# Mutating a minibinder against FlgN

The target was the flagellar biosynthesis protein FlgN from Alteromonadaceae.

Target sequence: MSELIKAIKIQFDHLENLIQALDAELHLISTRDAEALINLLKNKEELLTNIQQQDDAISQVFNATSEQERTSDEVTALFEQAKKLVSECEYRTKINQTAVEQGQLRLEHLRTLLLESRAKESMTYDKSGKARGGKSGRGISA

Starting minibinder sequence: DDDDEDLLRWFRLKRYSVLEWELKNLPRLLFFIAILLDNGDGDEDNVREVAELDRRIEKKKKKVKRDLRRFKRDLRR

Co-folded model of the target and the binder:
């Protein structure tokens, strides 16, 4: 009994930490702090590894646990609570995905406007082979 | 007995959904970070960390996808 409950509660801590990381992620996307986002992503990658490993640990303990302990009211309530935490993670992930896509589109739009402004300023058409369609996508100079 | 297996199956399915969702979206975040670093001030350490994270995330994404396919196949019996 206590081993299964302990294993499930460890996964709760991981999921709650993921929720906090997802909230922080949204903020960092909006402030465009590259270094903080890198550090957050390192933490998030570790959390995802821990979640996978703990799921395997829960499965092993569950298979070794008596049917009476598996079906206890406490274990059943913990699984229902896990459903809620997972749903909160999925909701936040969708919000953050939208924020990244909008921020990316915004940056690509600004890059296009800057390149057009520089071309008008020179009044000289450059013989570079890139007719705007190089699609490097990564080069933005402010 | 059947209820126990259903609860474990449901929990693993939900957990795989979270992992799948997170790992699917991380490459877009990495690309966004790469755009932010591309201004001439890019720290070599930060660029290296982004490249290393990209590699690790792709490896984990493949593992989770493979495990999820096996899990879904096993549910069909």
């Amino acid at each position: 009994m206590s081993e299964l409950i302990k294993a499930i509660k460890i996964q709760f801590d991981h999921l709650e930490n993921l929720i906090q990381a997802l909230d922080a992620e949204l903020h960092l996307i909006s402030t465009r702090d590259a270094e903080a986002l890198i550090n957050l992503l390192k933490n998030k990658e570790e959390l995802l590894t821990n979640i996978q490993q703990q799921d395997d640990a829960i499965s092993q303990v569950f298979n070794a646990t008596s049917e009476q302990e598996r079906t206890s009211d406490e274990v059943t309530a913990l699984f229902e609570q896990a459903k809620k935490l997972v749903s909160e993670c999925e909701y936040r992930t969708k919000i953050n995905q939208t924020a990244v896509e909008q921020g990316q589109l915004r940056l690509e739009h600004l890059r296009t406007l800057l390149l057009e402004s520089r071309a008008k300023e020179s009044m000289t058409y450059d013989k570079s082979g890139k007719a705007r369609g190089g699609k490097s996508g990564r080069g933005i100079s402010a | 007995d059947d209820d126990d297996e259903d609860l474990l199956r449901w929990f693993r399915l939900k957990r795989y959904s979270v992992l799948e969702w997170e790992l699917k979206n991380l490459p877009r975040l990495l690309f966004f970070i790469a755009i932010l670093l591309d201004n001439g001030d890019g720290d070599e350490d930060n660029v290296r960390e982004v490249a290393e994270l990209d590699r690790r995330i792709e490896k984990k994404k493949k593992k989770v996808k493979r495990d999820l396919r096996r899990f879904k196949r096993d549910l069909r019996r």

All structures and effects on binding described here were computed, and none was tested experimentally.

## The end of helix 1 and other sites

Introducing Arg28Asp and Leu36Trp into the binder's first helix gave a decline in predicted binding, so the starting design remained the parent sequence. Arg28 had formed a salt bridge with target Glu101, whereas aspartate only grazed target Val100 and Gln104. Trp36 kept leucine's contacts with target Arg32 and Ala34 and reached target Leu37, but binder Phe32 lost some packing. Either an acid near the target's glutamate or crowding by tryptophan could have been responsible.

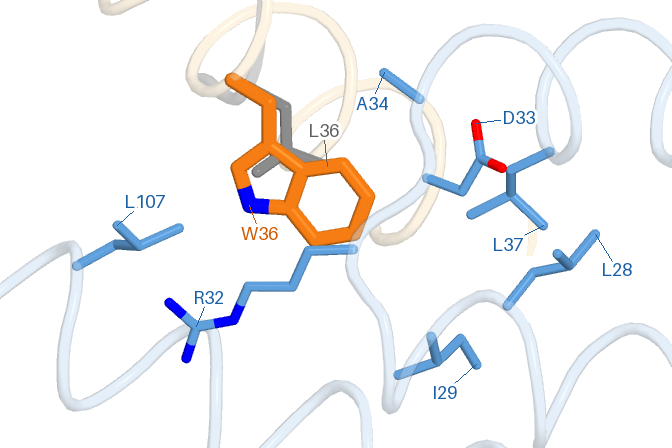
Leu36Trp near target Arg32, Ala34 and Leu37, with the old side chain gray, the new one orange and target residues blue. Dashes in these pictures mark polar contacts in a single prediction; the text follows the consensus of the predictions, so the two can differ.

The Leu7Lys and Asp38Glu mutant had a predicted affinity similar to the parent's and was not kept. Lys7 still lay against target Phe79, as lysine's long hydrocarbon stem allows, and added a hydrogen bond to target Thr76. Neither acid at binder position 38 made a lasting target contact.

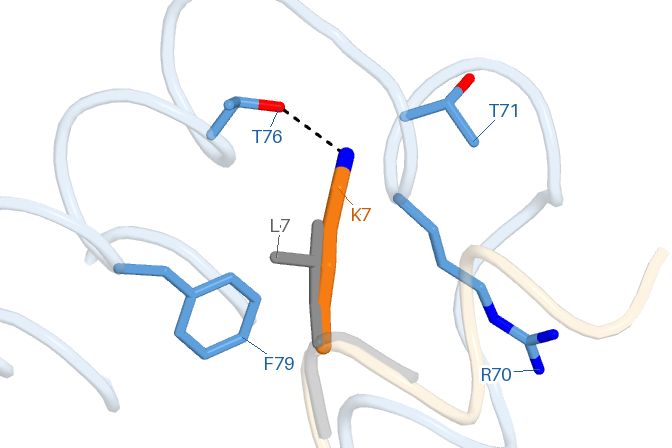
Leu7Lys beside target Thr76 and Phe79.

Arg56Val, in helix 2, was expected to weaken binding greatly and was dropped. Arginine had formed a salt bridge with target Glu45, while the short, uncharged valine found no steady partner. Binder Leu23 also lost its packing against target Leu48. The arginine's reach and charge probably both mattered.

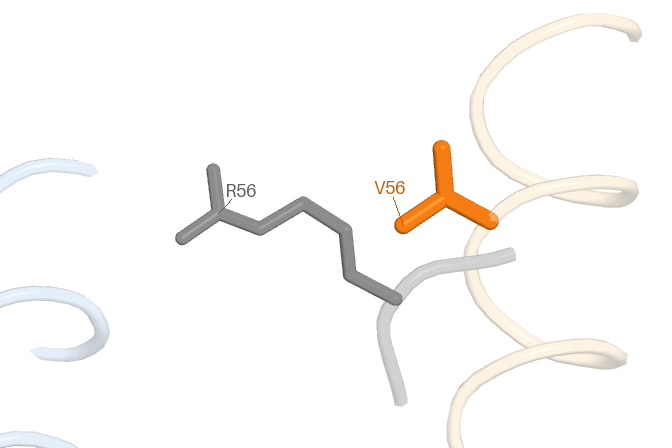
Arg56Val, with the parent binder laid onto the mutant's pose.

The takeaway for Leu36Met with Leu37Phe was that modeled binding deteriorated, and the pair was discarded. Met36 still touched target Arg32 and Ala34, and Phe37 still touched that same alanine, so neither gained a partner. Contacts elsewhere were both made and broken, leaving no clear explanation.

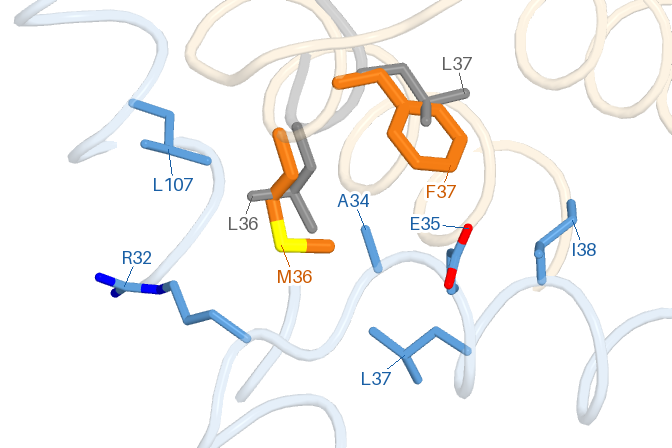
Leu36Met and Leu37Phe near target Arg32 and Ala34.

With Asn39Gly, predicted affinity held, and the parent sequence stayed in place. Neither residue at this helix 1 position engaged the target steadily, which may be why removing the side chain mattered little.

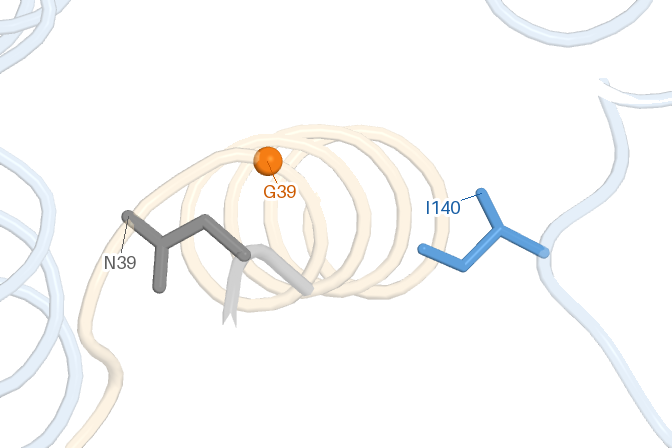
Asn39Gly with target Ile140.

Introducing Asn25Ser produced no real shift in computed binding, and it was not adopted. In the middle of helix 1, asparagine had rested against target Thr93 and Gln97 and hydrogen-bonded to the latter. The shorter serine kept only the packing against that glutamine, suggesting that the hydrogen bond was dispensable.

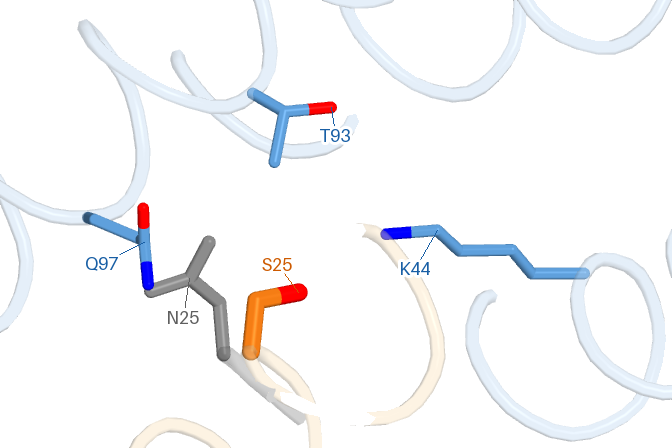
Asn25Ser near target Thr93 and Gln97.

The Asp38Pro mutant had lower predicted affinity than the parent and was set aside. Position 38 had no stable target contact before or after. Proline lacks the backbone hydrogen used in helical hydrogen bonds, so it may have acted indirectly by disturbing the end of helix 1.

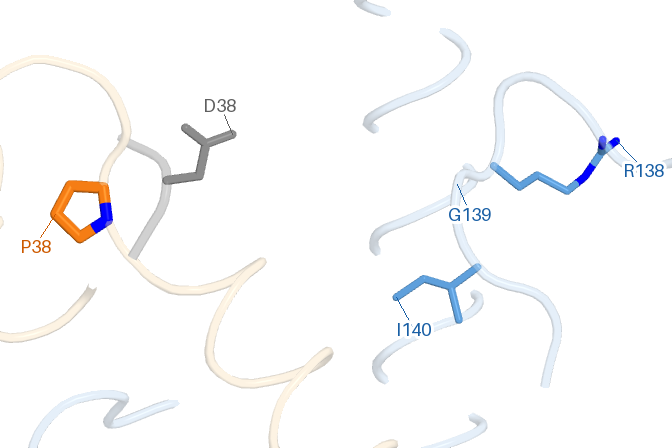
Asp38Pro with target Arg138, Gly139 and Ile140.

## Helix 1 against target Ile29, Leu37 and Phe79

Leu8Ala with Phe32Tyr was predicted to strengthen binding, and this mutant became the parent sequence. Ala8, early in helix 1, retained leucine's contact with target Phe62. Tyr32 preserved the ring's packing against target Ile29, Leu37, Gly103 and Leu107, added target Val100 and Gln104, and hydrogen-bonded to the backbone of target Ile29. Tyrosine's hydroxyl plausibly suited a nonpolar patch with an available backbone partner, but neither mutation was tested alone.

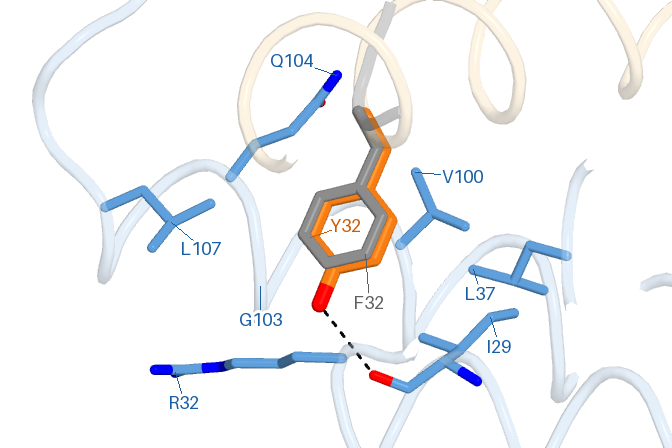
Phe32Tyr among target Ile29, Leu37, Val100, Gly103, Gln104 and Leu107.

For Tyr32Leu, the verdict was that modeled binding deteriorated sharply, so tyrosine stayed. Leucine touched only target Ile29, giving up the backbone hydrogen bond and the rest of the ring's packing. Its branched shape may have fitted this site poorly, which does not establish that a ring was essential.

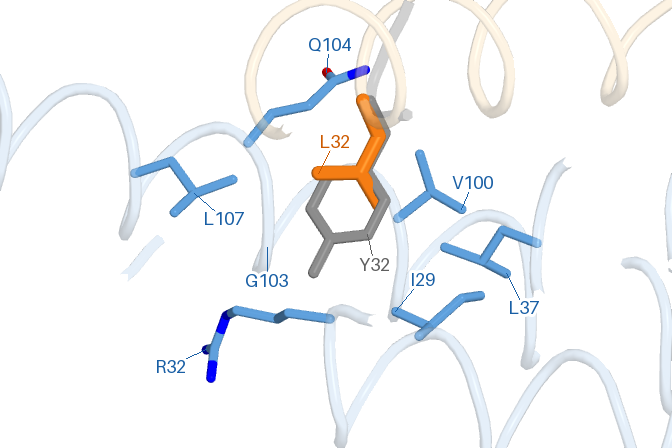
Tyr32Leu among target Ile29, Leu37, Gln104 and Leu107.

After Leu7Pro, predicted affinity held, and the parent kept its leucine. Proline lay against target Phe79 just as leucine had. Helices often accommodate proline near their beginning, which could explain the tolerance.

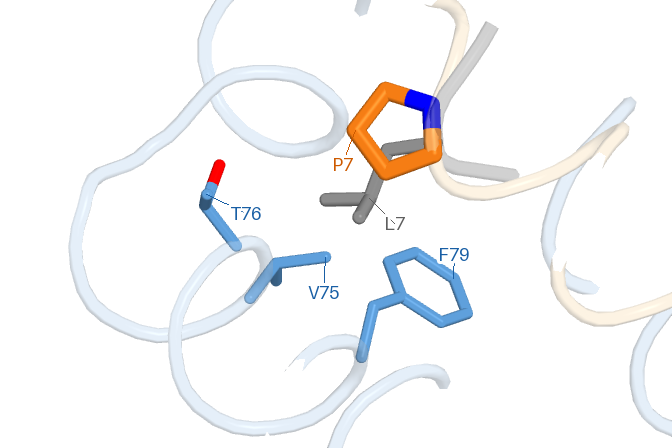
Leu7Pro beside target Val75, Thr76 and Phe79.

Introducing Ile33Pro brought a steep decline in predicted binding, and the mutant was rejected. Isoleucine had sat against a hydrophobic patch formed by target Leu37, Ile38 and Leu41. The mutant could not be placed reliably on the target, so its contacts are unknown, although a proline within helix 1 may well have distorted the binding face.

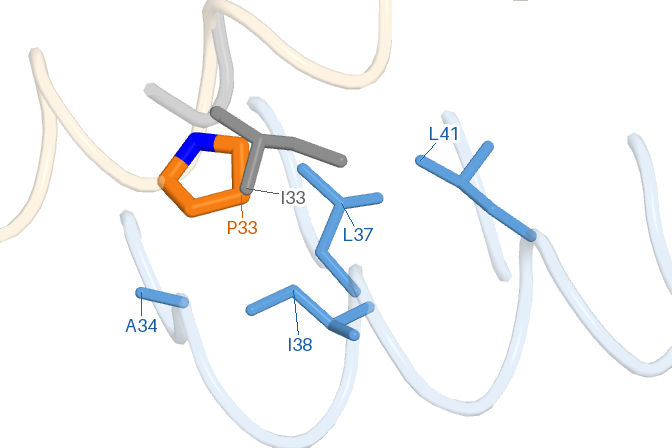
Ile33Pro with target Ala34, Leu37, Ile38 and Leu41.

## The middle of helix 1 and nearby helix 2

The Arg15Ile mutant had far higher predicted affinity and became the new parent sequence. Arginine had packed against target Asp55 and formed a salt bridge with it. Isoleucine still touched that aspartate but also reached target Gln11, Leu15 and Ile51. Meanwhile, binder Arg12 gained salt bridges to target Asp55 and Asp56, and binder Tyr16 gained a hydrogen bond to target Gln52, although binder Lys14 lost its bridge to target Glu90.

Position 15 apparently faced a largely nonpolar site better suited to isoleucine, while an arginine one turn away could take over the charge pairing. A residue that makes a salt bridge is therefore not necessarily the best occupant of its position.

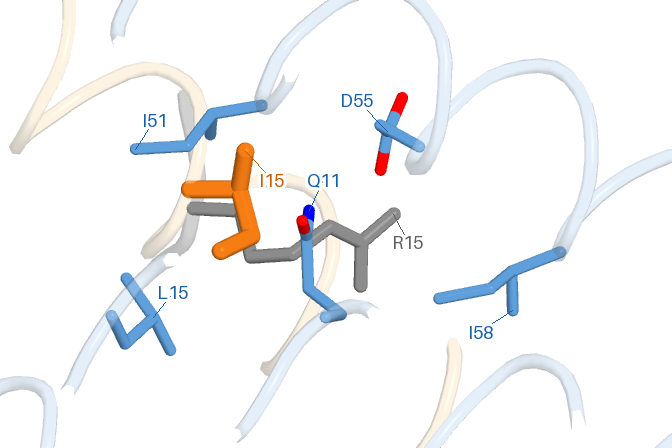
Arg15Ile among target Gln11, Leu15, Ile51 and Asp55.

Trp21Leu with Leu29Ala was expected to leave binding about unchanged and was not carried forward. Leu21 settled against target Thr93, which tryptophan had only brushed. Ala29 gave up leucine's packing on target Glu25, Ile29, Leu37 and Leu41 for glancing contacts. A gain may have offset a loss, or both changes may have mattered little.

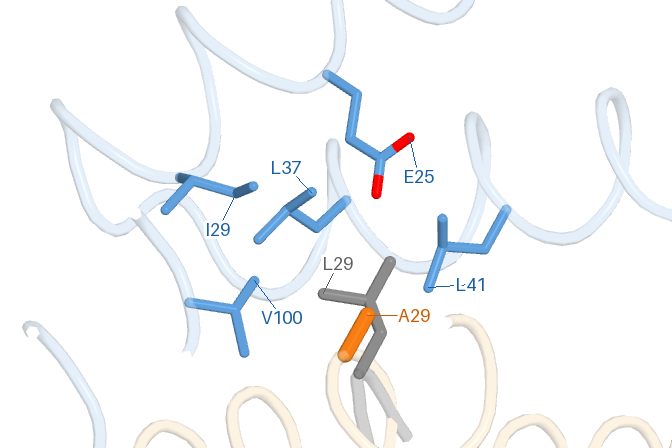
Leu29Ala near target Glu25, Ile29, Leu37 and Leu41.

The takeaway for Asp67Met, in helix 2, was that computed binding deteriorated, so aspartate stayed. It had hydrogen-bonded to target Gln52, whereas methionine merely skimmed target Gln52 and Asp56. Binder Tyr16 lost its hydrogen bond to the same glutamine, suggesting that the nonpolar replacement disrupted a small polar network.

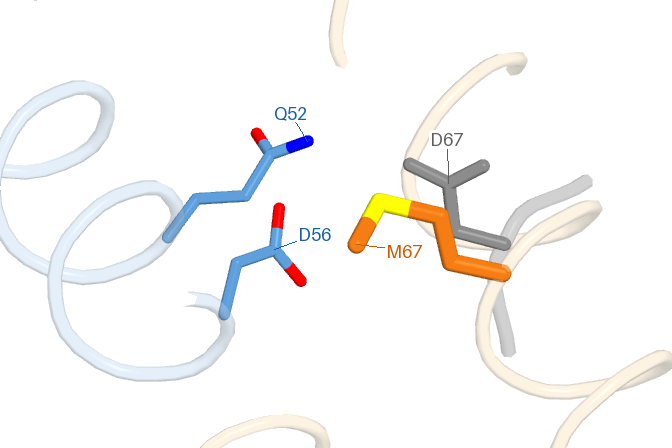
Asp67Met near target Gln52 and Asp56.

With Val18Leu, predicted affinity held, and valine was retained. The longer leucine added target Val86 to the existing contact with target Cys89. Other contacts along helix 1 came and went, and the extra reach brought no evident net benefit.

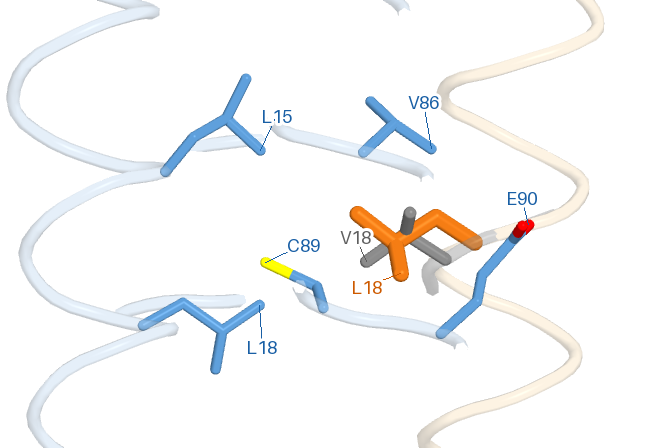
Val18Leu near target Val86, Cys89 and Glu90.

## Helix 1 against target Gln104 and Ile38

Introducing Phe31Tyr gave no appreciable shift in modeled binding, and the parent was unchanged. Both rings rested on target Gln104, and the added hydroxyl found no hydrogen-bond partner on the target.

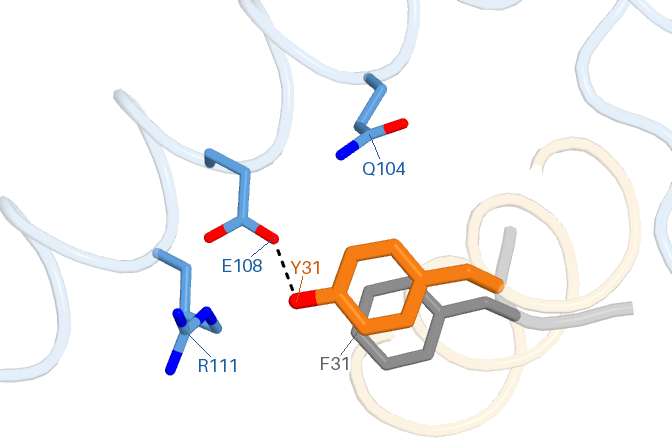
Phe31Tyr near target Gln104, Glu108 and Arg111.

The Ile33Val mutant was similar to the parent in predicted affinity and was not kept. Valine, one carbon smaller, maintained the contacts with target Leu37 and Ile38. Taken with the proline result, this suggested that a regular helical backbone mattered more here than exact side-chain size.

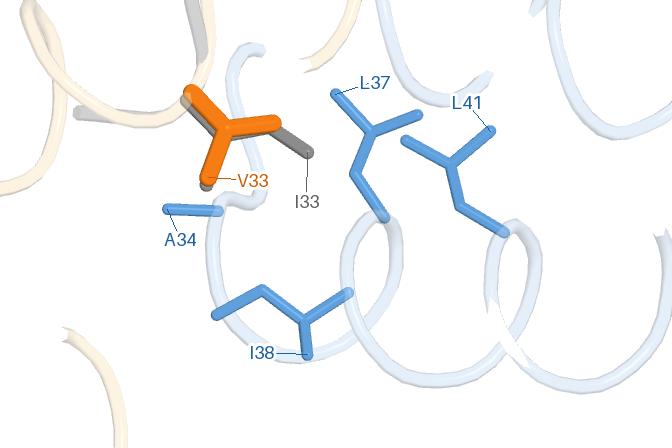
Ile33Val beside target Leu37, Ile38 and Leu41.

Arg28Asn with Tyr32Ser was predicted to leave binding about the same and was not adopted. Position 28 exchanged its salt bridge with target Glu101 for a backbone hydrogen bond to target Gln104. Ser32 lost the ring's packing and its hydrogen bond, only grazing target Val100 and Gln104, while binder Lys14 regained its bridge to target Glu90.

The contacts do not readily explain why serine was tolerated when leucine had been so costly. The accompanying mutation may have compensated, or the parent, now carrying Ile15, may have depended less on this site.

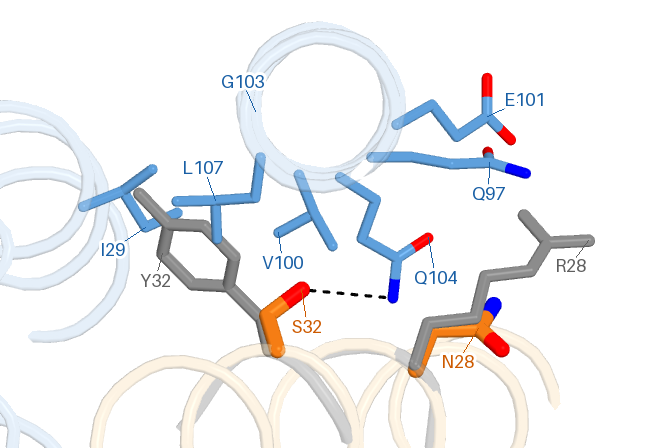
Arg28Asn and Tyr32Ser near target Ile29, Val100, Glu101 and Gln104.

## The whole interface

The best design carried Leu8Ala, Arg15Ile and Phe32Tyr. Its interface was modeled with confidence, and its predicted binding was far better than that of the starting design.

Final sequence: DDDDEDLARWFRLKIYSVLEWELKNLPRLLFYIAILLDNGDGDEDNVREVAELDRRIEKKKKKVKRDLRRFKRDLRR

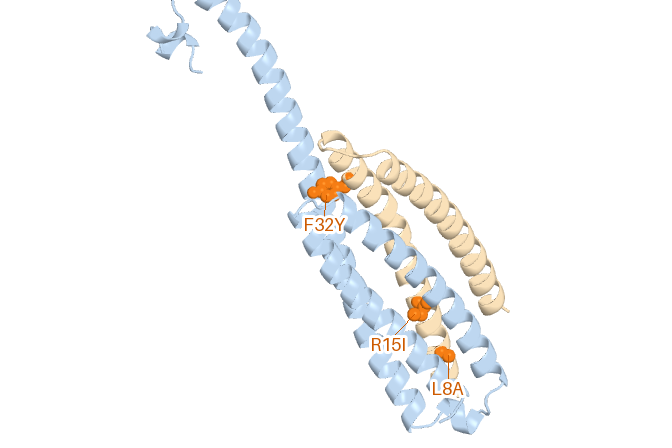
The final complex, with the target pale blue, the binder pale orange and the side chains that differ from the start as orange spheres.

The predictions favor a long helix with a nonpolar face and polar partners alongside it. The clearest preference is for isoleucine over arginine at binder position 15, against target Leu15 and Ile51, with binder Arg12 pairing with the nearby acids. Position 33 suits isoleucine or valine against target Leu37 and Ile38. Binder Tyr32 is favored together with Ala8, although serine at 32 was tolerated alongside Asn28 once Ile15 was present. On helix 2, the models favor a long, positive side chain at 56 for target Glu45 and a hydrogen-bonding aspartate at 67 for target Gln52.

Binder positions 7, 18, 25, 31 and 39 appear tolerant of the replacements tried. The predictions argue against proline at 33 or 38, leucine at 32, and nonpolar replacements at 56 or 67, as well as the pairs Arg28Asp with Leu36Trp and Leu36Met with Leu37Phe.